# Fitting a minibinder to a bacterial ferredoxin subunit

A protein surface that mixes greasy side chains, charges and exposed backbone sets a binder a difficult chemical problem. Covering it means displacing water, and every polar group that gets buried needs a new partner. One such surface belongs to our target, a ferredoxin subunit of a nitrite reductase or ring-hydroxylating dioxygenase from Gammaproteobacteria.

Target sequence: MSTTPTPGASALDKRKLLVCASADLTDRQHRIIPVLFKHEPQSAIVLRHGGQVFAYLNQCVHMVRRLDCMHDAVFDAEHEHLRCSMHGIVYDPTTGESLSVLCSGERLEPLRSMEIDGQVYLVDKRVTSPT

Starting 84-residue minibinder: QLFLEGQEVDLEEEGDEINVWLPNNKLVHLYREKEGDRYRVQFYRNNKETSRVFKTKEQARRFLVKVAAAVLKNEDVAELFEQQ

The two are predicted to dock like this:
Amino acid sequence: MSTTPTPGASALDKRKLLVCASADLTDRQHRIIPVLFKHEPQSAIVLRHGGQVFAYLNQCVHMVRRLDCMHDAVFDAEHEHLRCSMHGIVYDPTTGESLSVLCSGERLEPLRSMEIDGQVYLVDKRVTSPT
Amino acid sequence: QLFLEGQEVDLEEEGDEINVWLPNNKLVHLYREKEGDRYRVQFYRNNKETSRVFKTKEQARRFLVKVAAAVLKNEDVAELFEQQ
Repeated sequence: MSTTPTPGASALDKRKLLVCASADLTDRQHRIIPVLFKHEPQSAIVLRHGGQVFAYLNQCVHMVRRLDCMHDAVFDAEHEHLRCSMHGIVYDPTTGESLSVLCSGERLEPLRSMEIDGQVYLVDKRVTSPT
Repeated sequence: QLFLEGQEVDLEEEGDEINVWLPNNKLVHLYREKEGDRYRVQFYRNNKETSRVFKTKEQARRFLVKVAAAVLKNEDVAELFEQQ
């Protein structure tokens, strides 16, 4: 017999994957969290820019590698652009679009996110908790 | 499948619940309230929400489509949620 009540859930509640409190994601900062993307281990970059939250699959378009593979940072030193540490491909943090000539016309895979009641969530149906 | 403004829309329907996922992390959510025979349509954008209640699912569904279409046209939907 289960001793834990199962709350009612909507499709939105089933998608929610908690990232952090809204207060813990300050402007021009990011978090990298482990996820399953389409059932495969990956990570997600979640960032705030101009007060708004953006999220991307942590996979460089040039090579199938995470952006922070060589360095532990995803933003450049000025916190203006995202950068892949392997080959320096630069991305716009608000669109995910490559700003580098090598990968012109390509972009990071955007993930759906929401801020609800002071919490930041991923709400992308392709994304689940790794546990 | 739902097409609005020439676009295929990411729609999920499960029982008396409908979600329309729109660009820029926006969502229109229709559900039956647990108490009473009322249907609520909520619109989520960024860190805000607004909603409106209807007596029937069909009224709520028509409103959901109206809101989704307006969002896709980049129109402000605040007046749609005002009551007379």

All structures and binding outcomes here are computed, not measured.

At the start, the binder's Trp21, Leu27 and Tyr44 lie on neighboring strands and together cover a patch that includes the target's Leu12, Met114 and Val123. The binder's Glu12 and Glu14 form salt bridges with the target's Arg15 and Lys14, respectively. Each variant is built on, and compared with, the best design so far, called the working design. Replacements always refer to the binder.

## N19L

Due to N19L, the predicted interaction is greatly reinforced. On the binder's second strand, Asn19 only grazes the target's Ala11 and Leu12, and leucine is similarly light against Ala11 and Arg15. Elsewhere, the binder's Glu14 gains a salt bridge to target Arg15 and its Asn47 gains a hydrogen bond to the backbone of target Gly118, while its Asn25 loses one to target Ser113.

Leucine's own contacts hardly explain so large a gain. It favors strands more than asparagine does, so it may steady the binding face. N19L is carried forward.

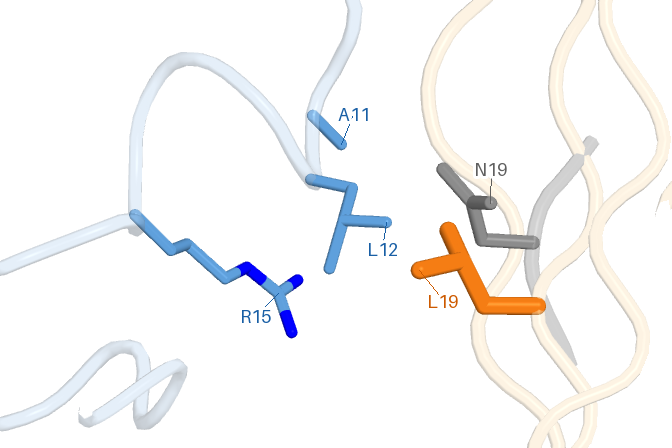
N19L near target Ala11, Leu12 and Arg15, with the old side chain gray, the new one orange and target residues blue. Here and below, any dashes link polar atoms that lie close in one sampled model; the text goes by what most predictions agree on, which may be fewer bonds.

## E12K, N25Q and N46Y

The E12K/N25Q/N46Y variant's modelled grip is far looser than before, and no reliable bound arrangement emerges. In the working design, Glu12 on the first strand pairs with target Arg15, the loop residue Asn25 hydrogen-bonds to the backbone of target Val53, and Asn46 has no lasting contact. Putting lysine opposite arginine is a plausible culprit, though the other replacements may contribute. The variant is dropped.

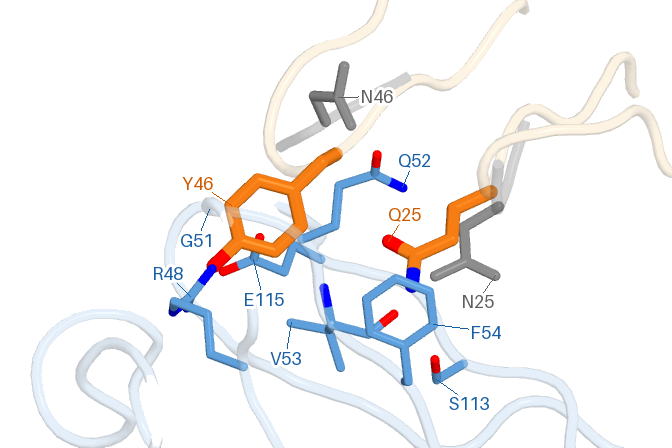
N25Q and N46Y laid onto the earlier pose, near target Arg48, Gln52, Val53 and Ser113.

## E17M and N46K

Following E17M and N46K, the binder is expected to bind less tightly. Glu17, on the second strand, rests against target Ser10 and Ala11 and hydrogen-bonds to the Ala11 backbone. Methionine keeps only the packing on Ala11. Lys46 reaches the backbone of target Gly51 but comes near the like-charged Arg48.

The binder also shifts, losing the salt bridge from its Glu14 to Arg15, Trp21's contact with Met114 and Asn47's with Glu115. Either replacement could be responsible, and neither is kept.

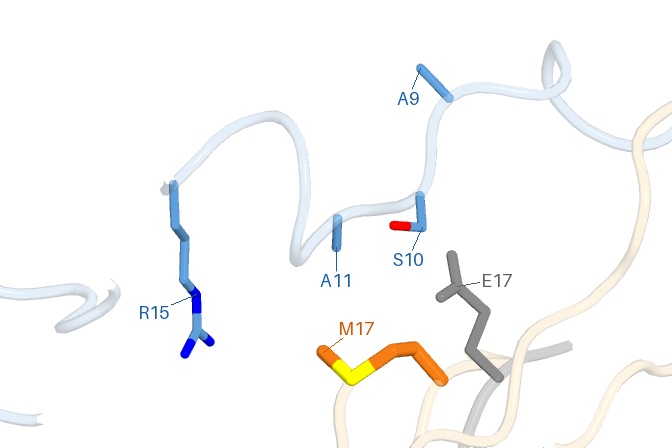
E17M beside target Ser10, Ala11 and Arg15.

## E17Q

The complex formed with E17Q is predicted to be looser than with the working design. Glutamine preserves both the packing on target Ser10 and Ala11 and the backbone hydrogen bond, and the binder's Asp10 even gains packing against target Arg112.

The contacts do not account for the decline, but the missing charge might. A carboxylate generally accepts hydrogen bonds more strongly than an amide, and this part of the target carries positive residues. Glu17 stays.

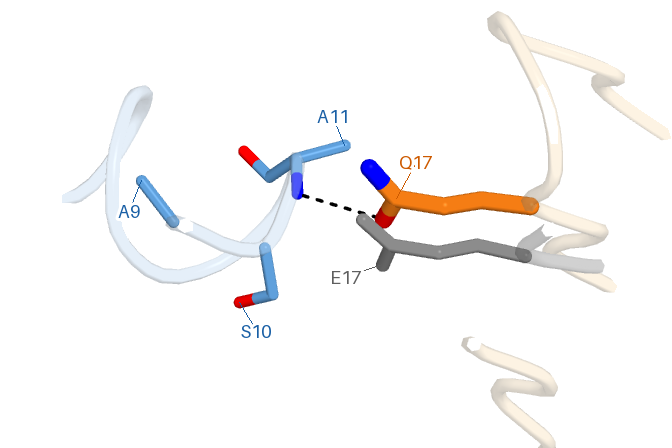
E17Q beside target Ala9, Ser10 and Ala11.

## L27E

It seems that L27E is highly unfavorable to predicted binding, leaving no dependable model of the complex. Leu27, on the third strand, nestles against target Leu12 and Met114. Glutamate would bring a charge between two nonpolar side chains that cannot compensate it for lost water, which probably explains the result. Leucine is retained.

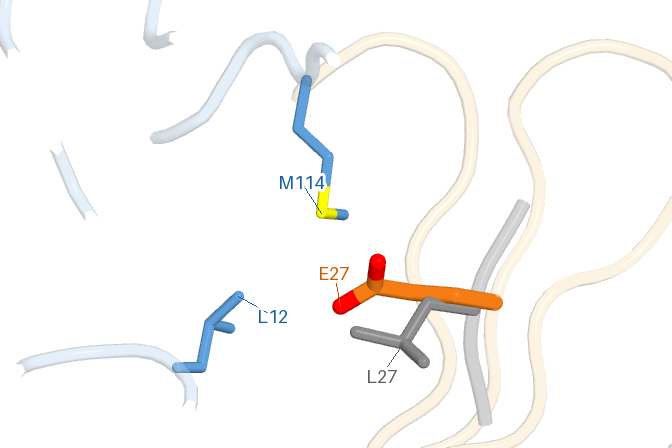
L27E laid onto the earlier pose, next to target Leu12 and Met114.

## D10E and E17Q

For D10E with E17Q, computed affinity declines from the working design. The binder's loop residue 10 forms a salt bridge with target Arg112 as either aspartate or glutamate, and Gln17 again keeps glutamate's contacts with target Ser10 and Ala11. Since E17Q fares worse on its own, we can say only that the longer acid at position 10 does not rescue it. Both are set aside.

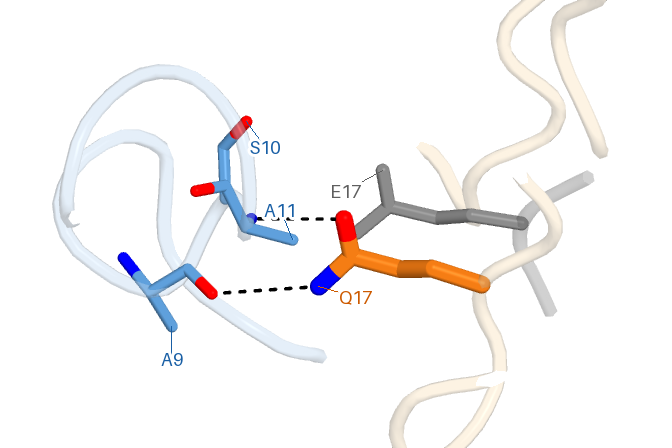
E17Q in the D10E/E17Q variant, with target Ala9, Ser10 and Ala11.

## E17I

Due to E17I, the modelled interaction is severely undermined. Isoleucine still lies against target Ser10 and Ala11, but its side chain cannot hydrogen-bond. The binder's Trp21 and Leu27 both lose contact with target Met114, and its Glu14 loses the bridge to Arg15. New packing by its Asp10 on Arg112 and His29 on Leu12 evidently falls short of compensating.

The polar link at position 17 may help hold the rest of the sheet in place. E17I is dropped.

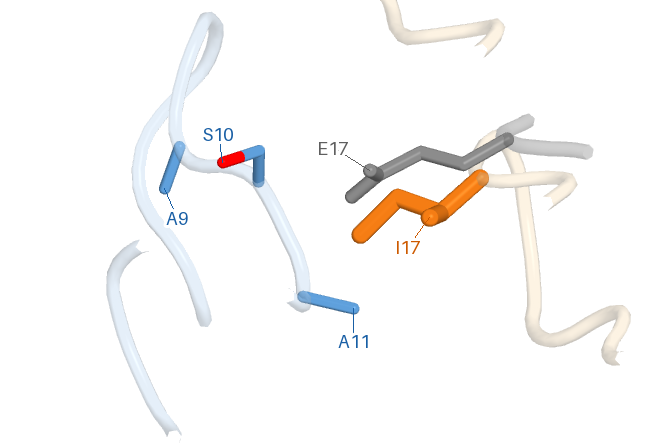
E17I against target Ala9, Ser10 and Ala11.

## E17D, K34P and V65I

The E17D/K34P/V65I variant's predicted grip is tighter than before. Aspartate gives up packing on target Ser10 but keeps the charge, the Ala11 contact and the backbone hydrogen bond. In a binder loop, Lys34 only brushes target Gly8, and proline makes no lasting contact. Helix position 65 stays off the interface as valine or isoleucine.

The binder's His29 now meets target Leu12, its Tyr31 meets Ser10, and its Asn47 hydrogen-bonds to Ser22. A shorter acid may let the sheet settle closer, although a stiffer loop or better helix packing could also matter. All three enter the working design.

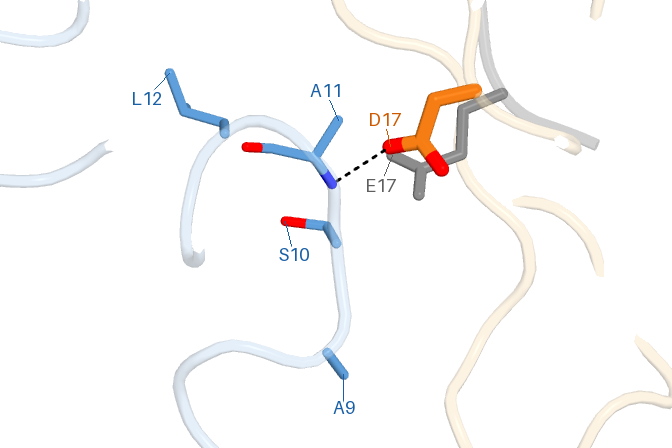
E17D with target Ala9, Ser10, Ala11 and Leu12.

## N25R, Y44L and N47R

Following N25R, Y44L and N47R, the binder is expected to bind about as tightly as the working design. Arg25 keeps the hydrogen bond to the target's Val53 backbone. On the fourth strand, Tyr44 covers target Leu12, Met114 and Ile116, whereas leucine reaches only Met114, which the binder's Leu27 no longer touches.

In the following loop, Asn47 hydrogen-bonds to target Ser22 and the backbones of Glu115, Asp117 and Gly118. Arginine trades these for a salt bridge with Glu115, while approaching the target's Arg48. That bridge may offset the losses, but with no net gain the working design stands.

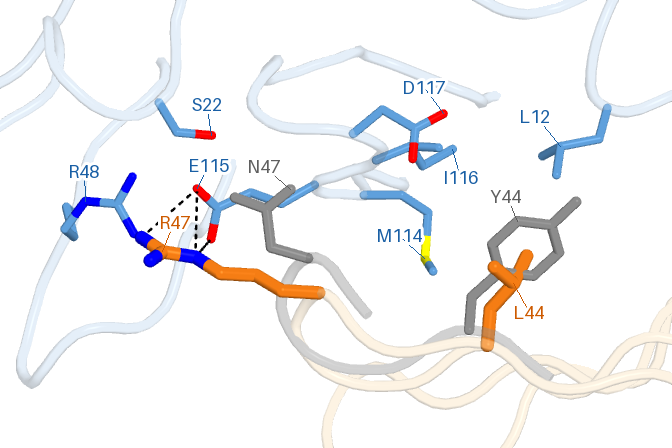
N47R and Y44L among target Leu12, Ser22, Arg48, Met114, Glu115 and Ile116.

## E12R, E14K and N24K

The complex bearing E12R, E14K and N24K is predicted to be far looser, with no well-defined placement of the binder. Its Glu12 and Glu14 both normally pair with target Arg15, while the loop residue Asn24 skims target Gln52. Reversing both acids likely turns attraction into repulsion, especially with the target's Arg112 and Lys125 nearby. N24K's share is unknown, and none of the three is kept.

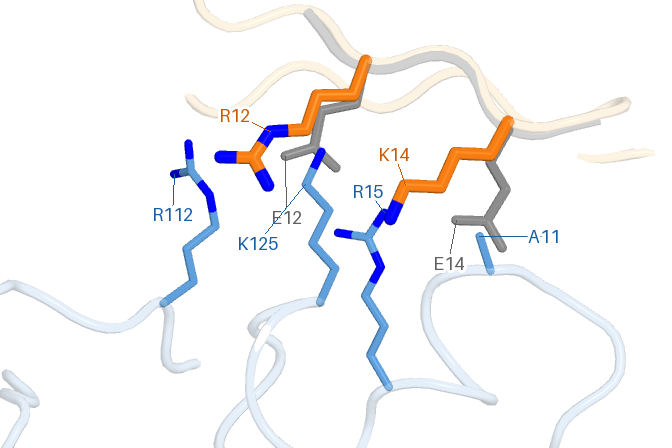
E14K and E12R laid onto the earlier pose, near target Ala11, Arg15, Arg112 and Lys125.

## E33D and Y39W

It seems that E33D and Y39W together are favorable to predicted binding. Neither loop position 33 nor position 39 on the fourth strand contacts the target steadily, before or after replacement. The interface offers no explanation, though an effect on the binder's own fold is possible. Both are carried forward.

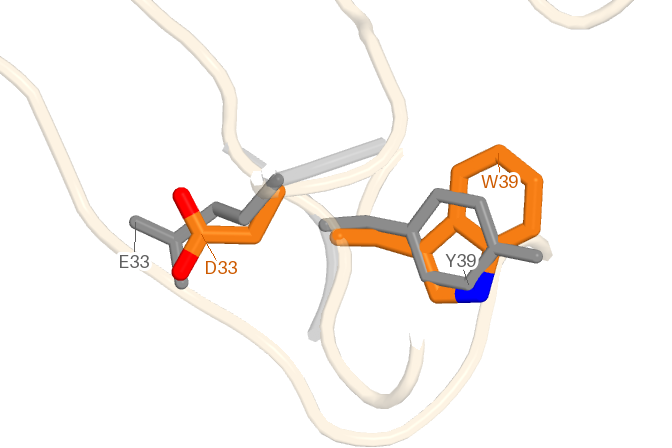
E33D and Y39W, with no target residue close enough to be drawn.

## H29N, N47A and K48T

With H29N, N47A and K48T, computed affinity falls below that of the working design. His29, on the third strand, leans on target Leu12, which the smaller asparagine hardly reaches. Ala47 loses asparagine's hydrogen bonds to target Ser22 and the backbone from Glu115 to Gly118, and unlike arginine it offers no salt bridge in return. Position 48 makes no steady contact either way, and the binder's Asn24 slips off target Gln52.

The losses at positions 29 and 47 are the likeliest causes. The variant is dropped.

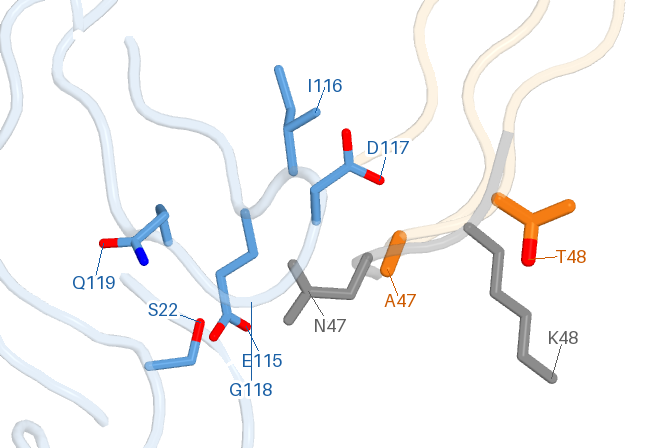
N47A and K48T near target Ser22 and the stretch from Glu115 to Gln119.

## W21Q and L27Y

Due to W21Q and L27Y, the predicted interaction is badly undermined, and no convincing complex forms. Trp21 spreads its ring from the second strand over target Arg112, Met114 and Val123. Glutamine is smaller and polar, while tyrosine may crowd the space that Leu27 fills against target Leu12 and Met114. Either could disrupt the nonpolar center, and both are discarded.

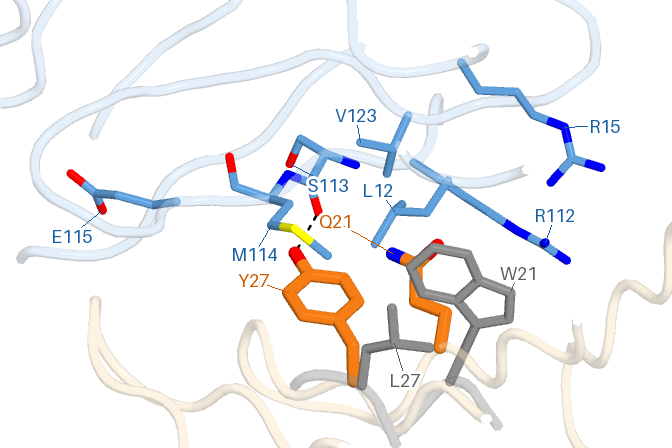
W21Q and L27Y laid near target Leu12, Arg112, Met114 and Val123.

## E14I and Y31V

The E14I/Y31V variant's modelled grip is looser than before. Ile14 keeps glutamate's packing on target Ala11 but cannot form its salt bridge with Arg15. On the third strand, valine scarcely reaches target Ser10, where Tyr31 rests. The binder also loses contacts from its Asn24 to Gln52, His29 to Leu12 and Asn47 to Ser22, suggesting that the loosening spreads across the site. The working design is unchanged.

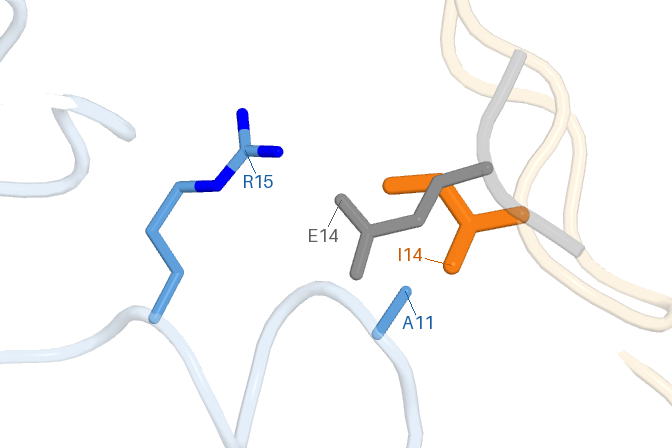
E14I beside target Ala11 and Arg15.

## L19D, W21F and L27V

Following L19D, W21F and L27V, the binder is expected to bind far less tightly, and its position becomes uncertain. Phenylalanine and valine remain nonpolar but offer less surface to the patch around target Met114 than Trp21 and Leu27 do. Aspartate, like the original asparagine, suits a strand poorly and replaces a leucine that lightly touches target Ala11 and Arg15. These effects cannot be separated, and none of the replacements is kept.

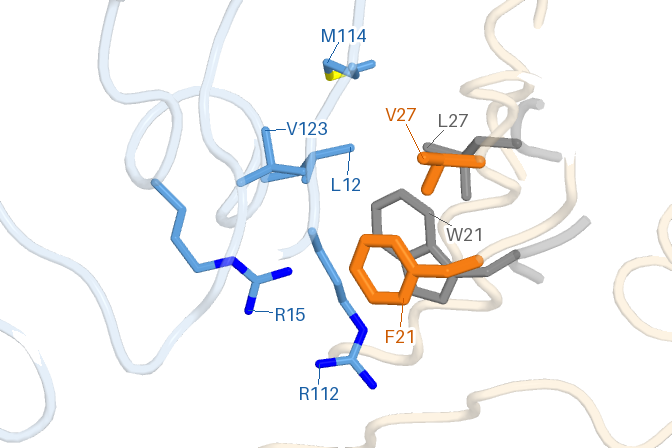
W21F and L27V laid near target Leu12, Arg15, Arg112, Met114 and Val123.

## E14L, N25D and P34K

The complex bearing E14L, N25D and P34K is predicted to be looser than with the working design. Leu14 keeps contact with target Ala11 but forfeits the Arg15 salt bridge. Asp25 loses the hydrogen bond to the target's Val53 backbone, perhaps because it lacks the donor group that asparagine and arginine share. Position 34 stays peripheral, brushing target Pro7 as proline and Gly8 and Ala9 as lysine.

The binder's Asn24 also leaves target Gln52, and its Asn47 loses hydrogen bonds to Ser22 and Glu115. The missing polar links plausibly add up, and the variant is dropped.

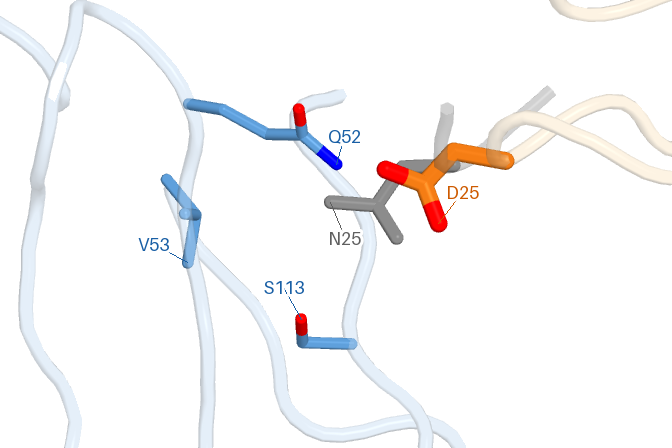
N25D near target Gln52, Val53 and Ser113.

## The resulting design

The best design overall carries E17D, N19L, E33D, K34P, Y39W and V65I. It is predicted to bind far better than the start, with a confidently modelled interface.

Final sequence: QLFLEGQEVDLEEEGDDILVWLPNNKLVHLYRDPEGDRWRVQFYRNNKETSRVFKTKEQARRFLIKVAAAVLKNEDVAELFEQQ

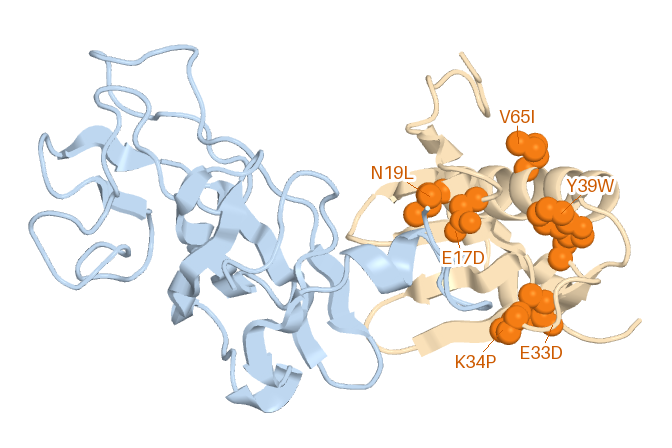
The final complex, with the target pale blue, the binder pale orange and side chains that differ from the start as orange spheres.

## What this target wants

The predictions favor a nonpolar center, with binder Trp21 and Leu27 covering the target's Leu12, Met114 and Val123, supported by Tyr44, His29 and Tyr31. A charge at position 27 is strongly disfavored, as are the tested combinations that reshape both 21 and 27. Leucine is preferred to asparagine at position 19, despite its light contact.

Beside that center, they favor acids. The binder's Asp10, Glu12 and Glu14 pair with the target's Arg15, Arg112 and Lys125, and variants that reverse the charge at 12 or remove it at 14 all fare worse, though always alongside other replacements. Position 17 does best with a carboxylate that reaches the target's Ala11 backbone, and even glutamine falls short there.

In the loops, the models favor polar side chains with partners: binder Asn25 at the target's Val53 backbone, and Asn47 at its Ser22 and the stretch from Glu115 to Gly118. Arginine is tolerated at both in one combination. Above all, the predictions argue against burying charge in the nonpolar patch and facing the target's arginines with positive residues in place of acids.